Designing a nanobody against YoeB

The target is the putative mRNA interferase YoeB, and the binder is a nanobody, numbered sequentially along its chain.

Target sequence: MSLYNLKFTKKSFKDFQKLKSEKLDNKARKLWTELKNNPRPISSEKLVGNLKGCYSLRINIKHRLIYEIFEDEKIVLIISLSGHYE

Starting design: DVQLQASGGGSVQAGGSLRLSCVASQNLSKFKEVGWYRQVPGSQRERVALIYEDVIIYAGSVEGRFTISRDNAKNSIYLQMNNLKPEDSAVYYCRAKGANDYWGQGTQVTVSS

Computed backbone of the complex, before any changes:
Amino acid sequence: MSLYNLKFTKKSFKDFQKLKSEKLDNKARKLWTELKNNPRPISSEKLVGNLKGCYSLRINIKHRLIYEIFEDEKIVLIISLSGHYE
Amino acid sequence: DVQLQASGGGSVQAGGSLRLSCVASQNLSKFKEVGWYRQVPGSQRERVALIYEDVIIYAGSVEGRFTISRDNAKNSIYLQMNNLKPEDSAVYYCRAKGANDYWGQGTQVTVSS
């Protein structure tokens, strides 16, 4: 029953503007809305390397939603919405 | 590679304040995530506060009382701790995260009733 609060980095906000121009904004919104209810959907992928501890959801063949979960604080931090990590 | 030196701990009465400092040996601006964690013996290390780029996140137990900041020009991370409680007693560790995780050596904070 727990809803998570979303927080967005400046990068993710800028990425969202790019997605809007590519008509992908509805897909992105659908994905992060799901994260509010379930931050670990089956389709999410746990990342390694520089992004160890982060998760990824595919937006399309080109873009991914990168995020981190802060369980105790009930926060999902949206880090990036564009391509592989830039 | 990167060395983090934590300082500023000590003993203080409940209601008091302390300011922790963490100095990095190299350019701190390369790290998008920096933070402070704390640990009491026998327990898991817990997150206290972090900065990820322009986003700041606090543990609920310290929100409103603690303030994290970073000064990239001085390669430093700070934790201002106000209205301290006995429950805040712990070893405090600073962290800088990128491709690798770097941790400071810890600084003890002890809060008396």

The starting design rests mainly on CDR2, whose Leu50, Tyr52, Val55 and Ile57 cover a patch of target strands that includes Lys7, Phe70, Ile75, Leu77 and Ile79. Beside them, binder Asp54 meets target Lys10, and framework Arg47 forms a salt bridge with target Glu73.

All structures and effects here are computed rather than measured, with outcomes drawn from comparing predicted interfaces. Each round mutates the parent sequence, the best design up to that point.

Round 1. What do Glu33His and Ile57Arg do together? Binder Glu33 sits near the like-charged target Glu68, while Ile57 packs against target Lys7, Phe70, Glu73 and Ile75. Result: The pair is predicted to be very harmful, and the nanobody has no reliable placement. Putting a charge into a largely hydrophobic contact may outweigh any relief of repulsion.

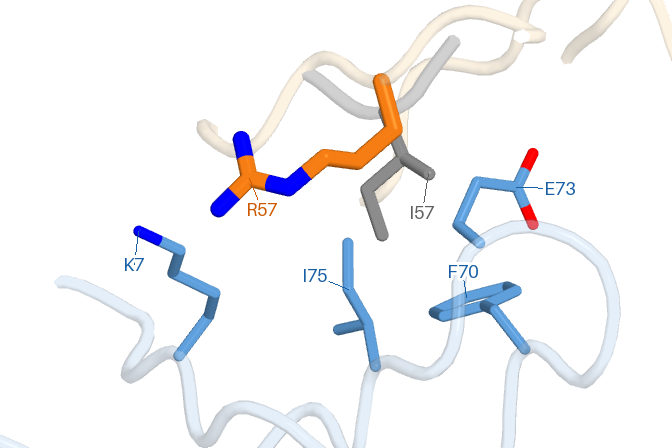
Ile57Arg near target Lys7, Phe70, Glu73 and Ile75, with the old side chain gray, the new one orange and target residues blue. Dashes in these pictures mark polar contacts in a single prediction; the description keeps to bonds found in a majority of the models.

Round 2. How do Val55Leu and Tyr58Asp fare? Binder Val55 nestles against target Lys7, Thr9 and Leu77, and Tyr58 grazes Glu73. Result: The variant underperforms in silico, with an uncertain binding mode. Leucine may be too long, or aspartate may repel Glu73.

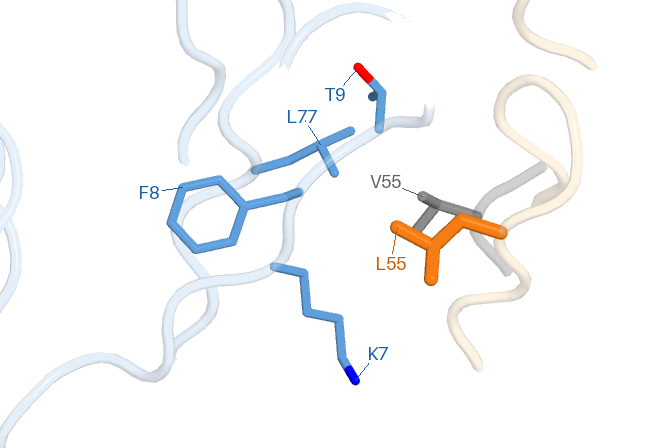
Val55Leu beside target Lys7, Thr9 and Leu77.

Round 3. What about Lys32Arg with Lys97Val? Lys32 in CDR1 has no stable partner, and Lys97 in CDR3 only brushes target Lys52. Result: The changes are predicted to be harmless, but the parent stays. Arg32 skims target Asn50 and Leu51, and Val97 makes no lasting contact, so little seems gained or lost.

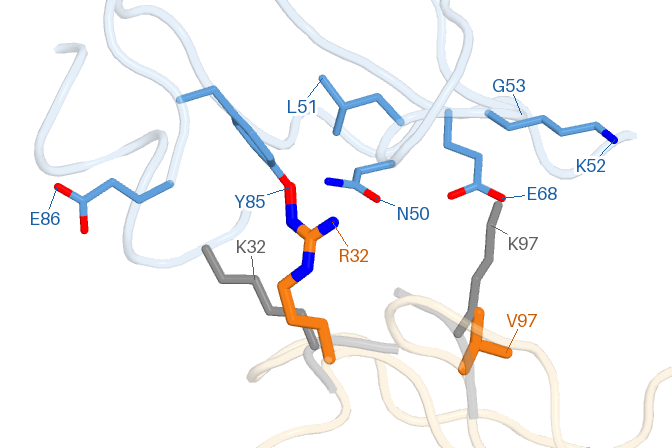
Lys32Arg and Lys97Val near target Asn50, Leu51, Lys52 and Glu68.

Round 4. What happens with Tyr52Trp and Glu53Ala? Binder Tyr52 lies against target Thr9, Leu77 and Ile79, while Glu53 hardly reaches Thr9. Result: The pair is predicted to boost binding greatly and becomes the parent sequence. Trp52 keeps Leu77 and Ile79 and hydrogen bonds to target Glu68, which also gains a salt bridge from binder Lys97. Ala53 has no steady partner. Tryptophan's broad ring and NH group plausibly suit a hydrophobic patch with an acidic edge, though neither mutation is tested alone.

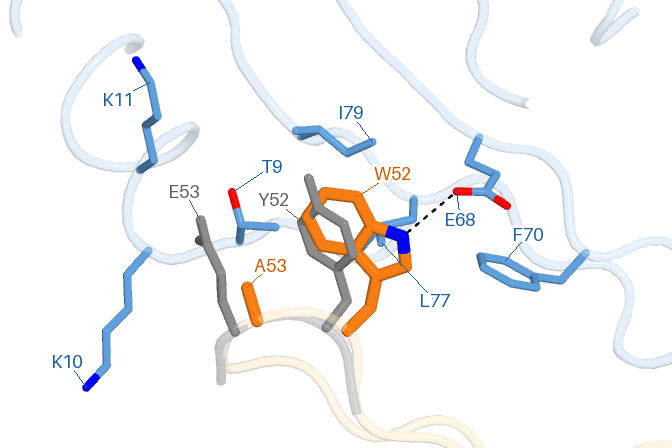
Tyr52Trp and Glu53Ala with target Thr9, Glu68, Leu77 and Ile79.

Round 5. And Tyr58Arg with Lys97Arg? Binder Tyr58 lightly touches target Glu73, and Lys97 now pairs with Glu68. Result: This variant scores above the parent and replaces it. Arg97 keeps the salt bridge and adds a hydrogen bond to the backbone of target Lys52, while Arg58 still only grazes Glu73. The backbone of binder Ile56 also gains a hydrogen bond to target Lys7. Arginine's branched tip can serve several partners, which may contribute.

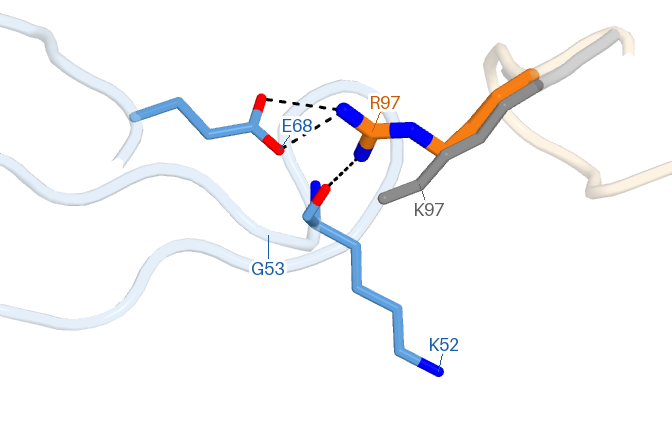
Lys97Arg beside target Lys52, Gly53 and Glu68.

Round 6. What does Asp54Gln do alone? Binder Asp54 rests on target Thr9 and Lys10 and hydrogen bonds to the Lys10 backbone. Result: It is predicted to diminish binding sharply. Gln54 holds none of these contacts, suggesting that the spot suits a short, negatively charged hydrogen bond acceptor.

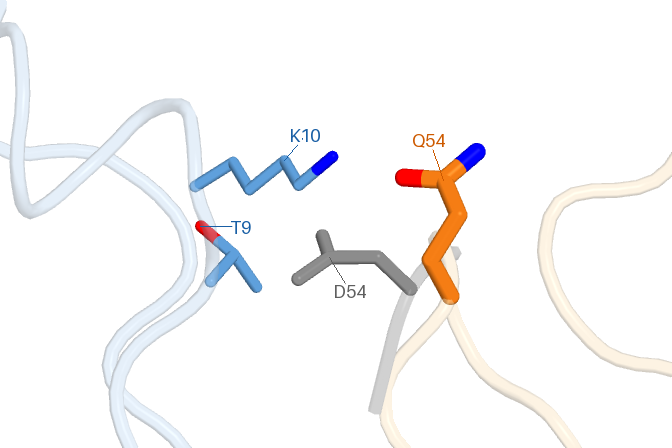
Asp54Gln next to target Thr9 and Lys10.

Round 7. How does Leu50Thr combine with Asp54His? Binder Leu50 leans on target Phe70, and Asp54 holds Thr9 and Lys10. Result: The variant is a poorer predicted binder. Neither new residue keeps a stable contact, and a new salt bridge from binder Lys32 to target Glu68 apparently cannot compensate.

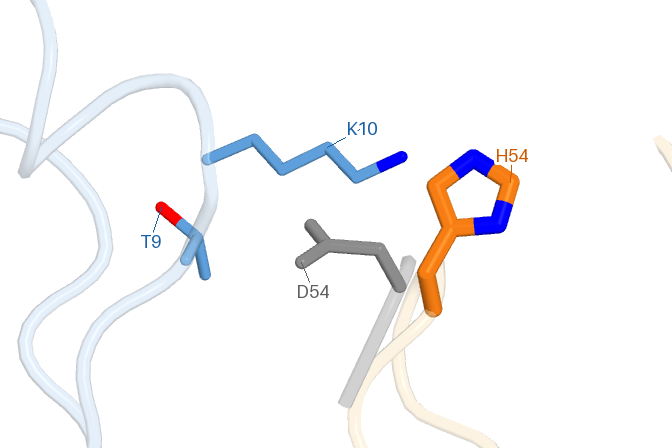
Asp54His next to target Thr9 and Lys10.

Round 8. Does Arg58Asn make a difference? Binder Arg58 only skims target Glu73. Result: It scores about level with the parent, which is retained. Asn58 touches Glu73 just as lightly, so the positive charge seems dispensable.

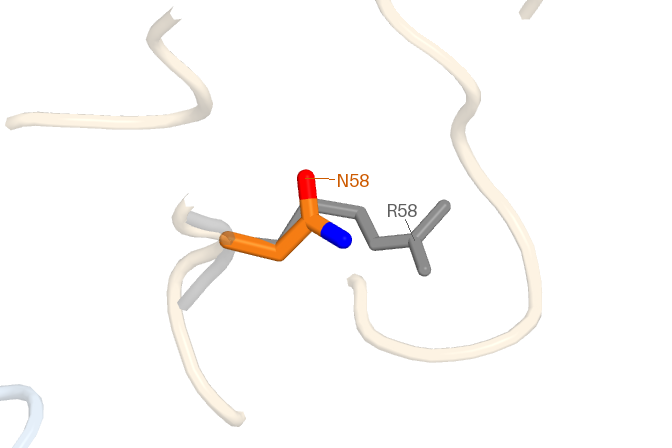
Arg58Asn, with no target residue close enough to be drawn.

Round 9. What follows from Leu50Gln? Binder Leu50 sits against the ring of target Phe70. Result: The mutant scores far below the parent. Gln50 still packs against Phe70, so contacts alone do not explain the drop, though a polar amide may be costly to bury there.

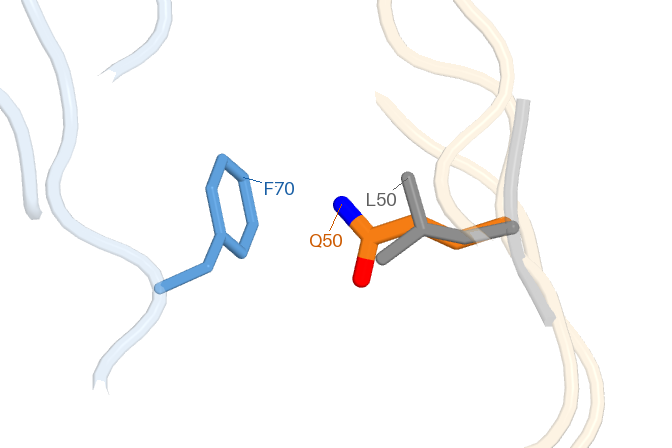
Leu50Gln beside target Phe70.

Round 10. What about Leu50Val? This shortens the same binder side chain facing target Phe70. Result: It outperforms the parent in silico and is carried forward. Val50 only brushes Phe70, and binder Ile57 loses target Ile75, but binder Trp52 picks up target Tyr85. A smaller hydrophobic neighbor may let the tryptophan settle better.

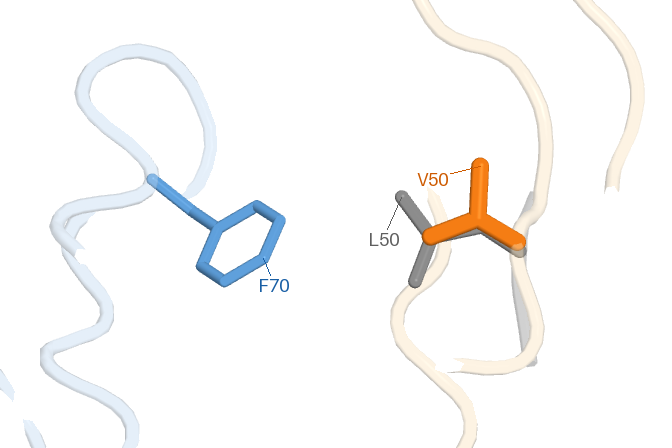
Leu50Val beside target Phe70.

Round 11. How do Lys32Ser and Ile57Val fare? In this parent, binder Lys32 lies against target Leu51 and hydrogen bonds to the Lys52 backbone, while Ile57 covers Phe70 and Glu73. Result: Predicted binding falls steeply. Val57 keeps both partners, but Ser32 merely grazes target Asn50. Losing lysine's reach is a plausible cause, although the smaller Val57 could also matter.

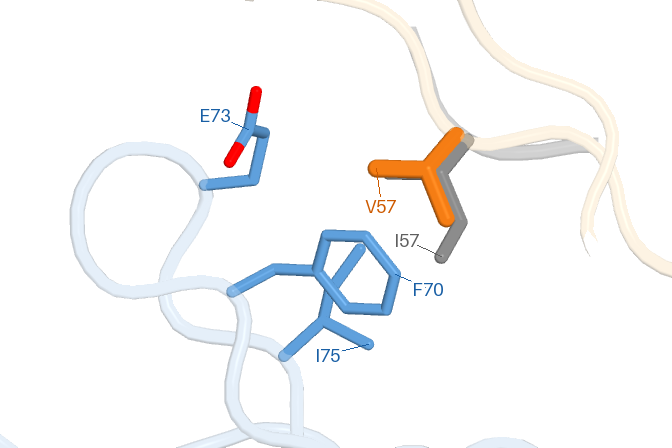
Ile57Val near target Phe70, Glu73 and Ile75.

Round 12. What do Val55Phe and Gly98Gln bring? Binder Val55 fits against target Lys7, Thr9 and Leu77, and Gly98 lightly touches Gly49 and Asn50. Result: The pair underperforms badly in silico, leaving no dependable model of the complex. Both mutations add bulk close to the target, and either could cause crowding.

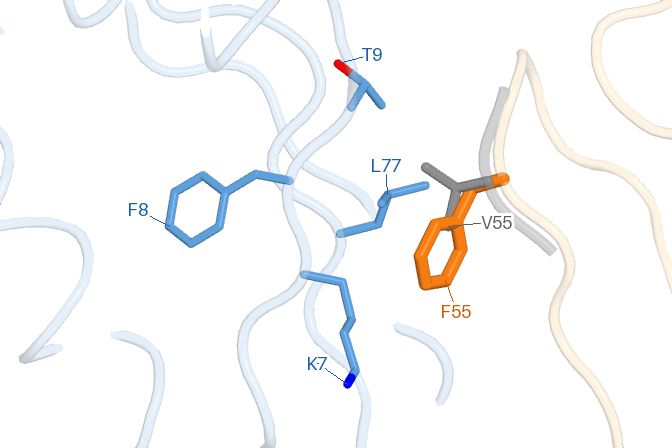
Val55Phe beside target Lys7, Thr9 and Leu77.

Round 13. And Asp54Pro with Ala99Gly? Binder Asp54 engages target Thr9 and Lys10, while Ala99 rests on Gly49 and hydrogen bonds through its backbone to Asn50. Result: This is a much poorer predicted binder, with an uncertain orientation. Proline cannot supply aspartate's side-chain hydrogen bond, and glycine may loosen CDR3.

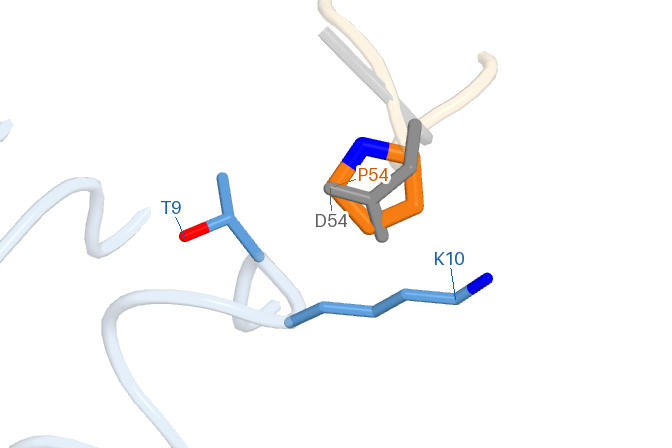
Asp54Pro near target Thr9 and Lys10, with the variant laid onto the parent's pose.

Round 14. What comes of Arg97His and Gly98Val? Binder Arg97 links target Glu68 and the Lys52 backbone, and Gly98 skims Gly49 and Asn50. Result: The pair is predicted to be harmful. His97 has no steady partner, Val98 just reaches Asn50, and binder Trp52 loses target Tyr85. Histidine, shorter and mostly uncharged, probably cannot do arginine's job.

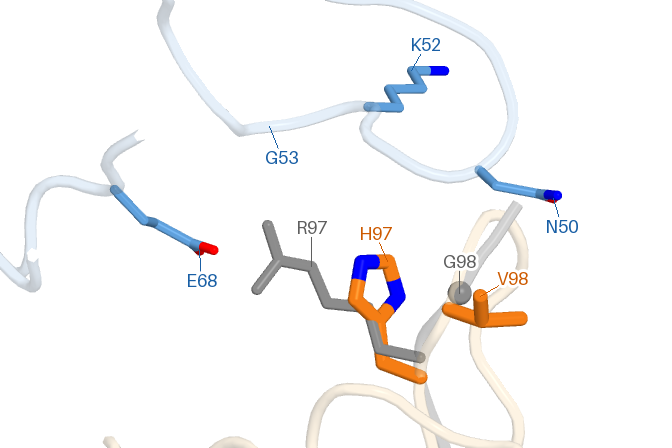
Arg97His and Gly98Val near target Asn50, Lys52 and Glu68.

Round 15. What does Val55Trp do by itself? Binder Val55 occupies the space by target Lys7, Thr9 and Leu77. Result: It scores far below the parent, and the nanobody cannot be placed with confidence. With no second mutation involved, the likely explanation is too little room for tryptophan.

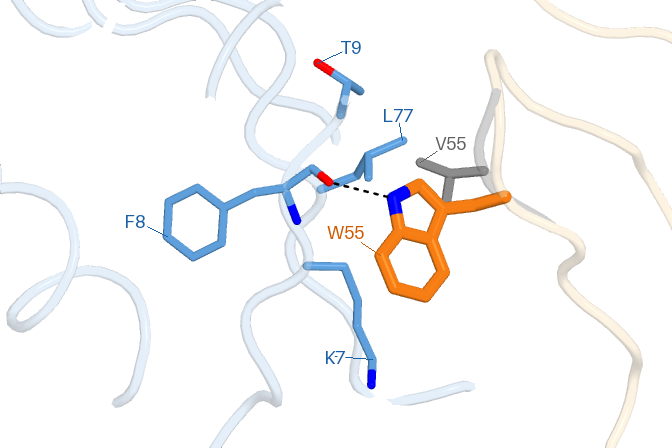
Val55Trp beside target Lys7, Thr9 and Leu77.

Round 16. How does Arg97Trp compare? Binder Arg97 bonds to target Glu68 and the backbone of Lys52. Result: The mutation is predicted to diminish binding. Trp97 only brushes target Lys52, Gly53 and Glu68. Binder Ile57 regains target Ile75, but Trp52 loses Tyr85. Bulk appears to be no substitute for the salt bridge and hydrogen bond.

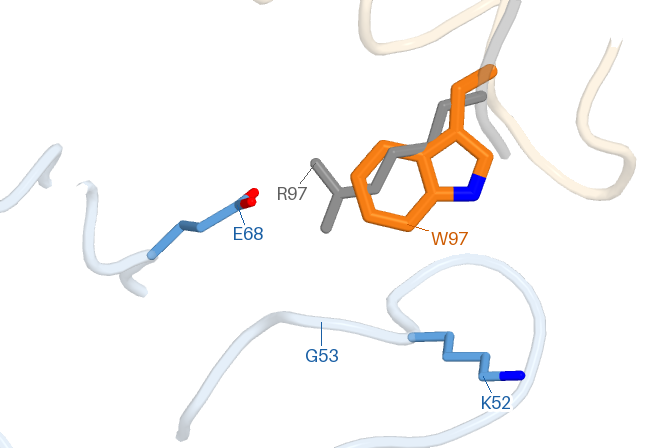
Arg97Trp beside target Lys52, Gly53 and Glu68.

Round 17. What if Val55Phe is paired with Arg58His? Binder Val55 contacts target Lys7, Thr9 and Leu77, and Arg58 grazes Glu73. Result: The combination is predicted to be very harmful, with no reliable binding mode. Suspicion falls on Phe55, since every variant with a larger residue there has underperformed.

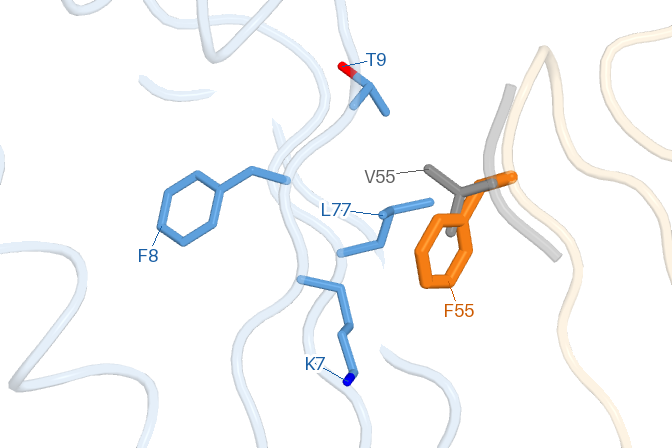
Val55Phe near target Lys7, Phe8, Thr9 and Leu77.

Round 18. What is the effect of Arg58Lys? Binder Arg58 lies at the rim, hardly touching target Glu73. Result: The swap is predicted to be harmless, and the parent stays. Lys58 keeps the charge and the faint contact, while binder Ile57 regains target Ile75 without evident benefit.

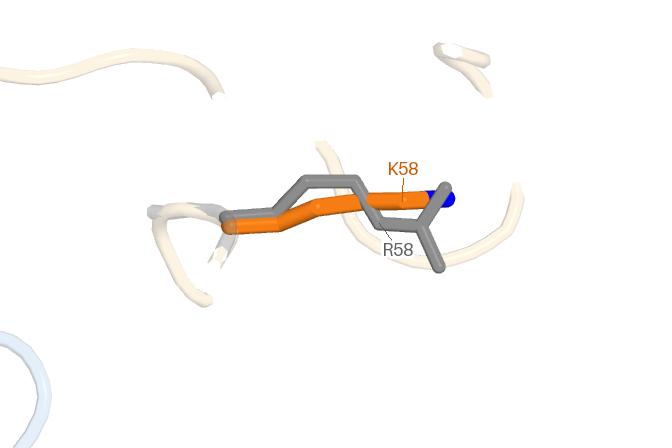
Arg58Lys, with no target residue near enough to show.

Round 19. What about Arg58Leu? A hydrophobic side chain replaces the binder arginine that skims target Glu73. Result: Predicted binding is essentially unchanged, so the parent stands. Leu58 also just grazes Glu73, consistent with a peripheral position.

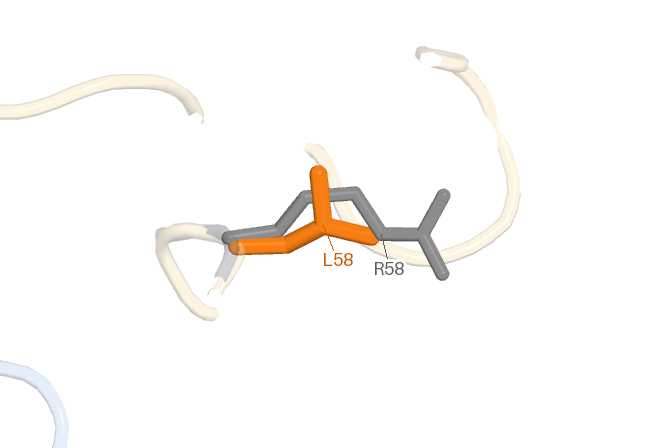
Arg58Leu, with no target residue within drawing range.

The best design overall comes from round 10 and carries Leu50Val, Tyr52Trp, Glu53Ala, Tyr58Arg and Lys97Arg. It is a far better predicted binder than the start, with a confidently modelled interface.

Final design: DVQLQASGGGSVQAGGSLRLSCVASQNLSKFKEVGWYRQVPGSQRERVAVIWADVIIRAGSVEGRFTISRDNAKNSIYLQMNNLKPEDSAVYYCRARGANDYWGQGTQVTVSS

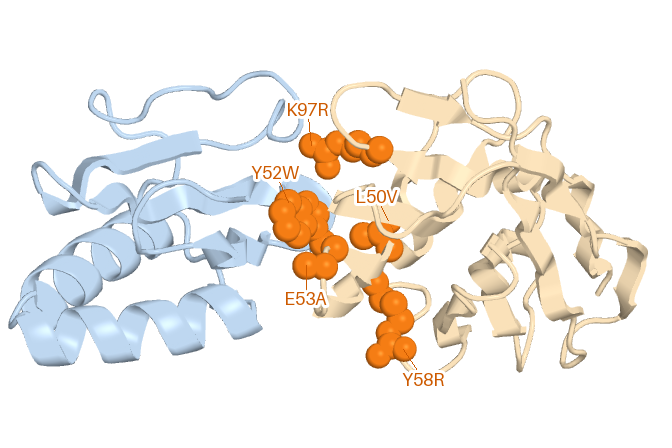
The final complex, with the target pale blue, the binder pale orange and side chains that differ from the start as orange spheres.

The predictions favor a binder that covers the target's hydrophobic strands and bonds to their polar edges. At the center, Trp52 lies across target Phe70, Leu77, Ile79 and Tyr85 and hydrogen bonds to Glu68. It works best with compact, nonpolar valine at binder positions 50 and 55. Binder Ile57 and Arg47 meet target Phe70 and Glu73, and the Ile56 backbone bonds to Lys7.

At the edges, the predictions favor a short acid at binder position 54 for target Lys10, and arginine at 97 for Glu68 and the Lys52 backbone. Binder Lys32, Ile57, Gly98 and Ala99 seem worth keeping, though each was changed only in pairs. Position 58 accepts arginine, asparagine, lysine and leucine alike. The changes to avoid are added bulk at 55, a polar side chain at 50, and replacements that give up the bonds made by Asp54 or Arg97.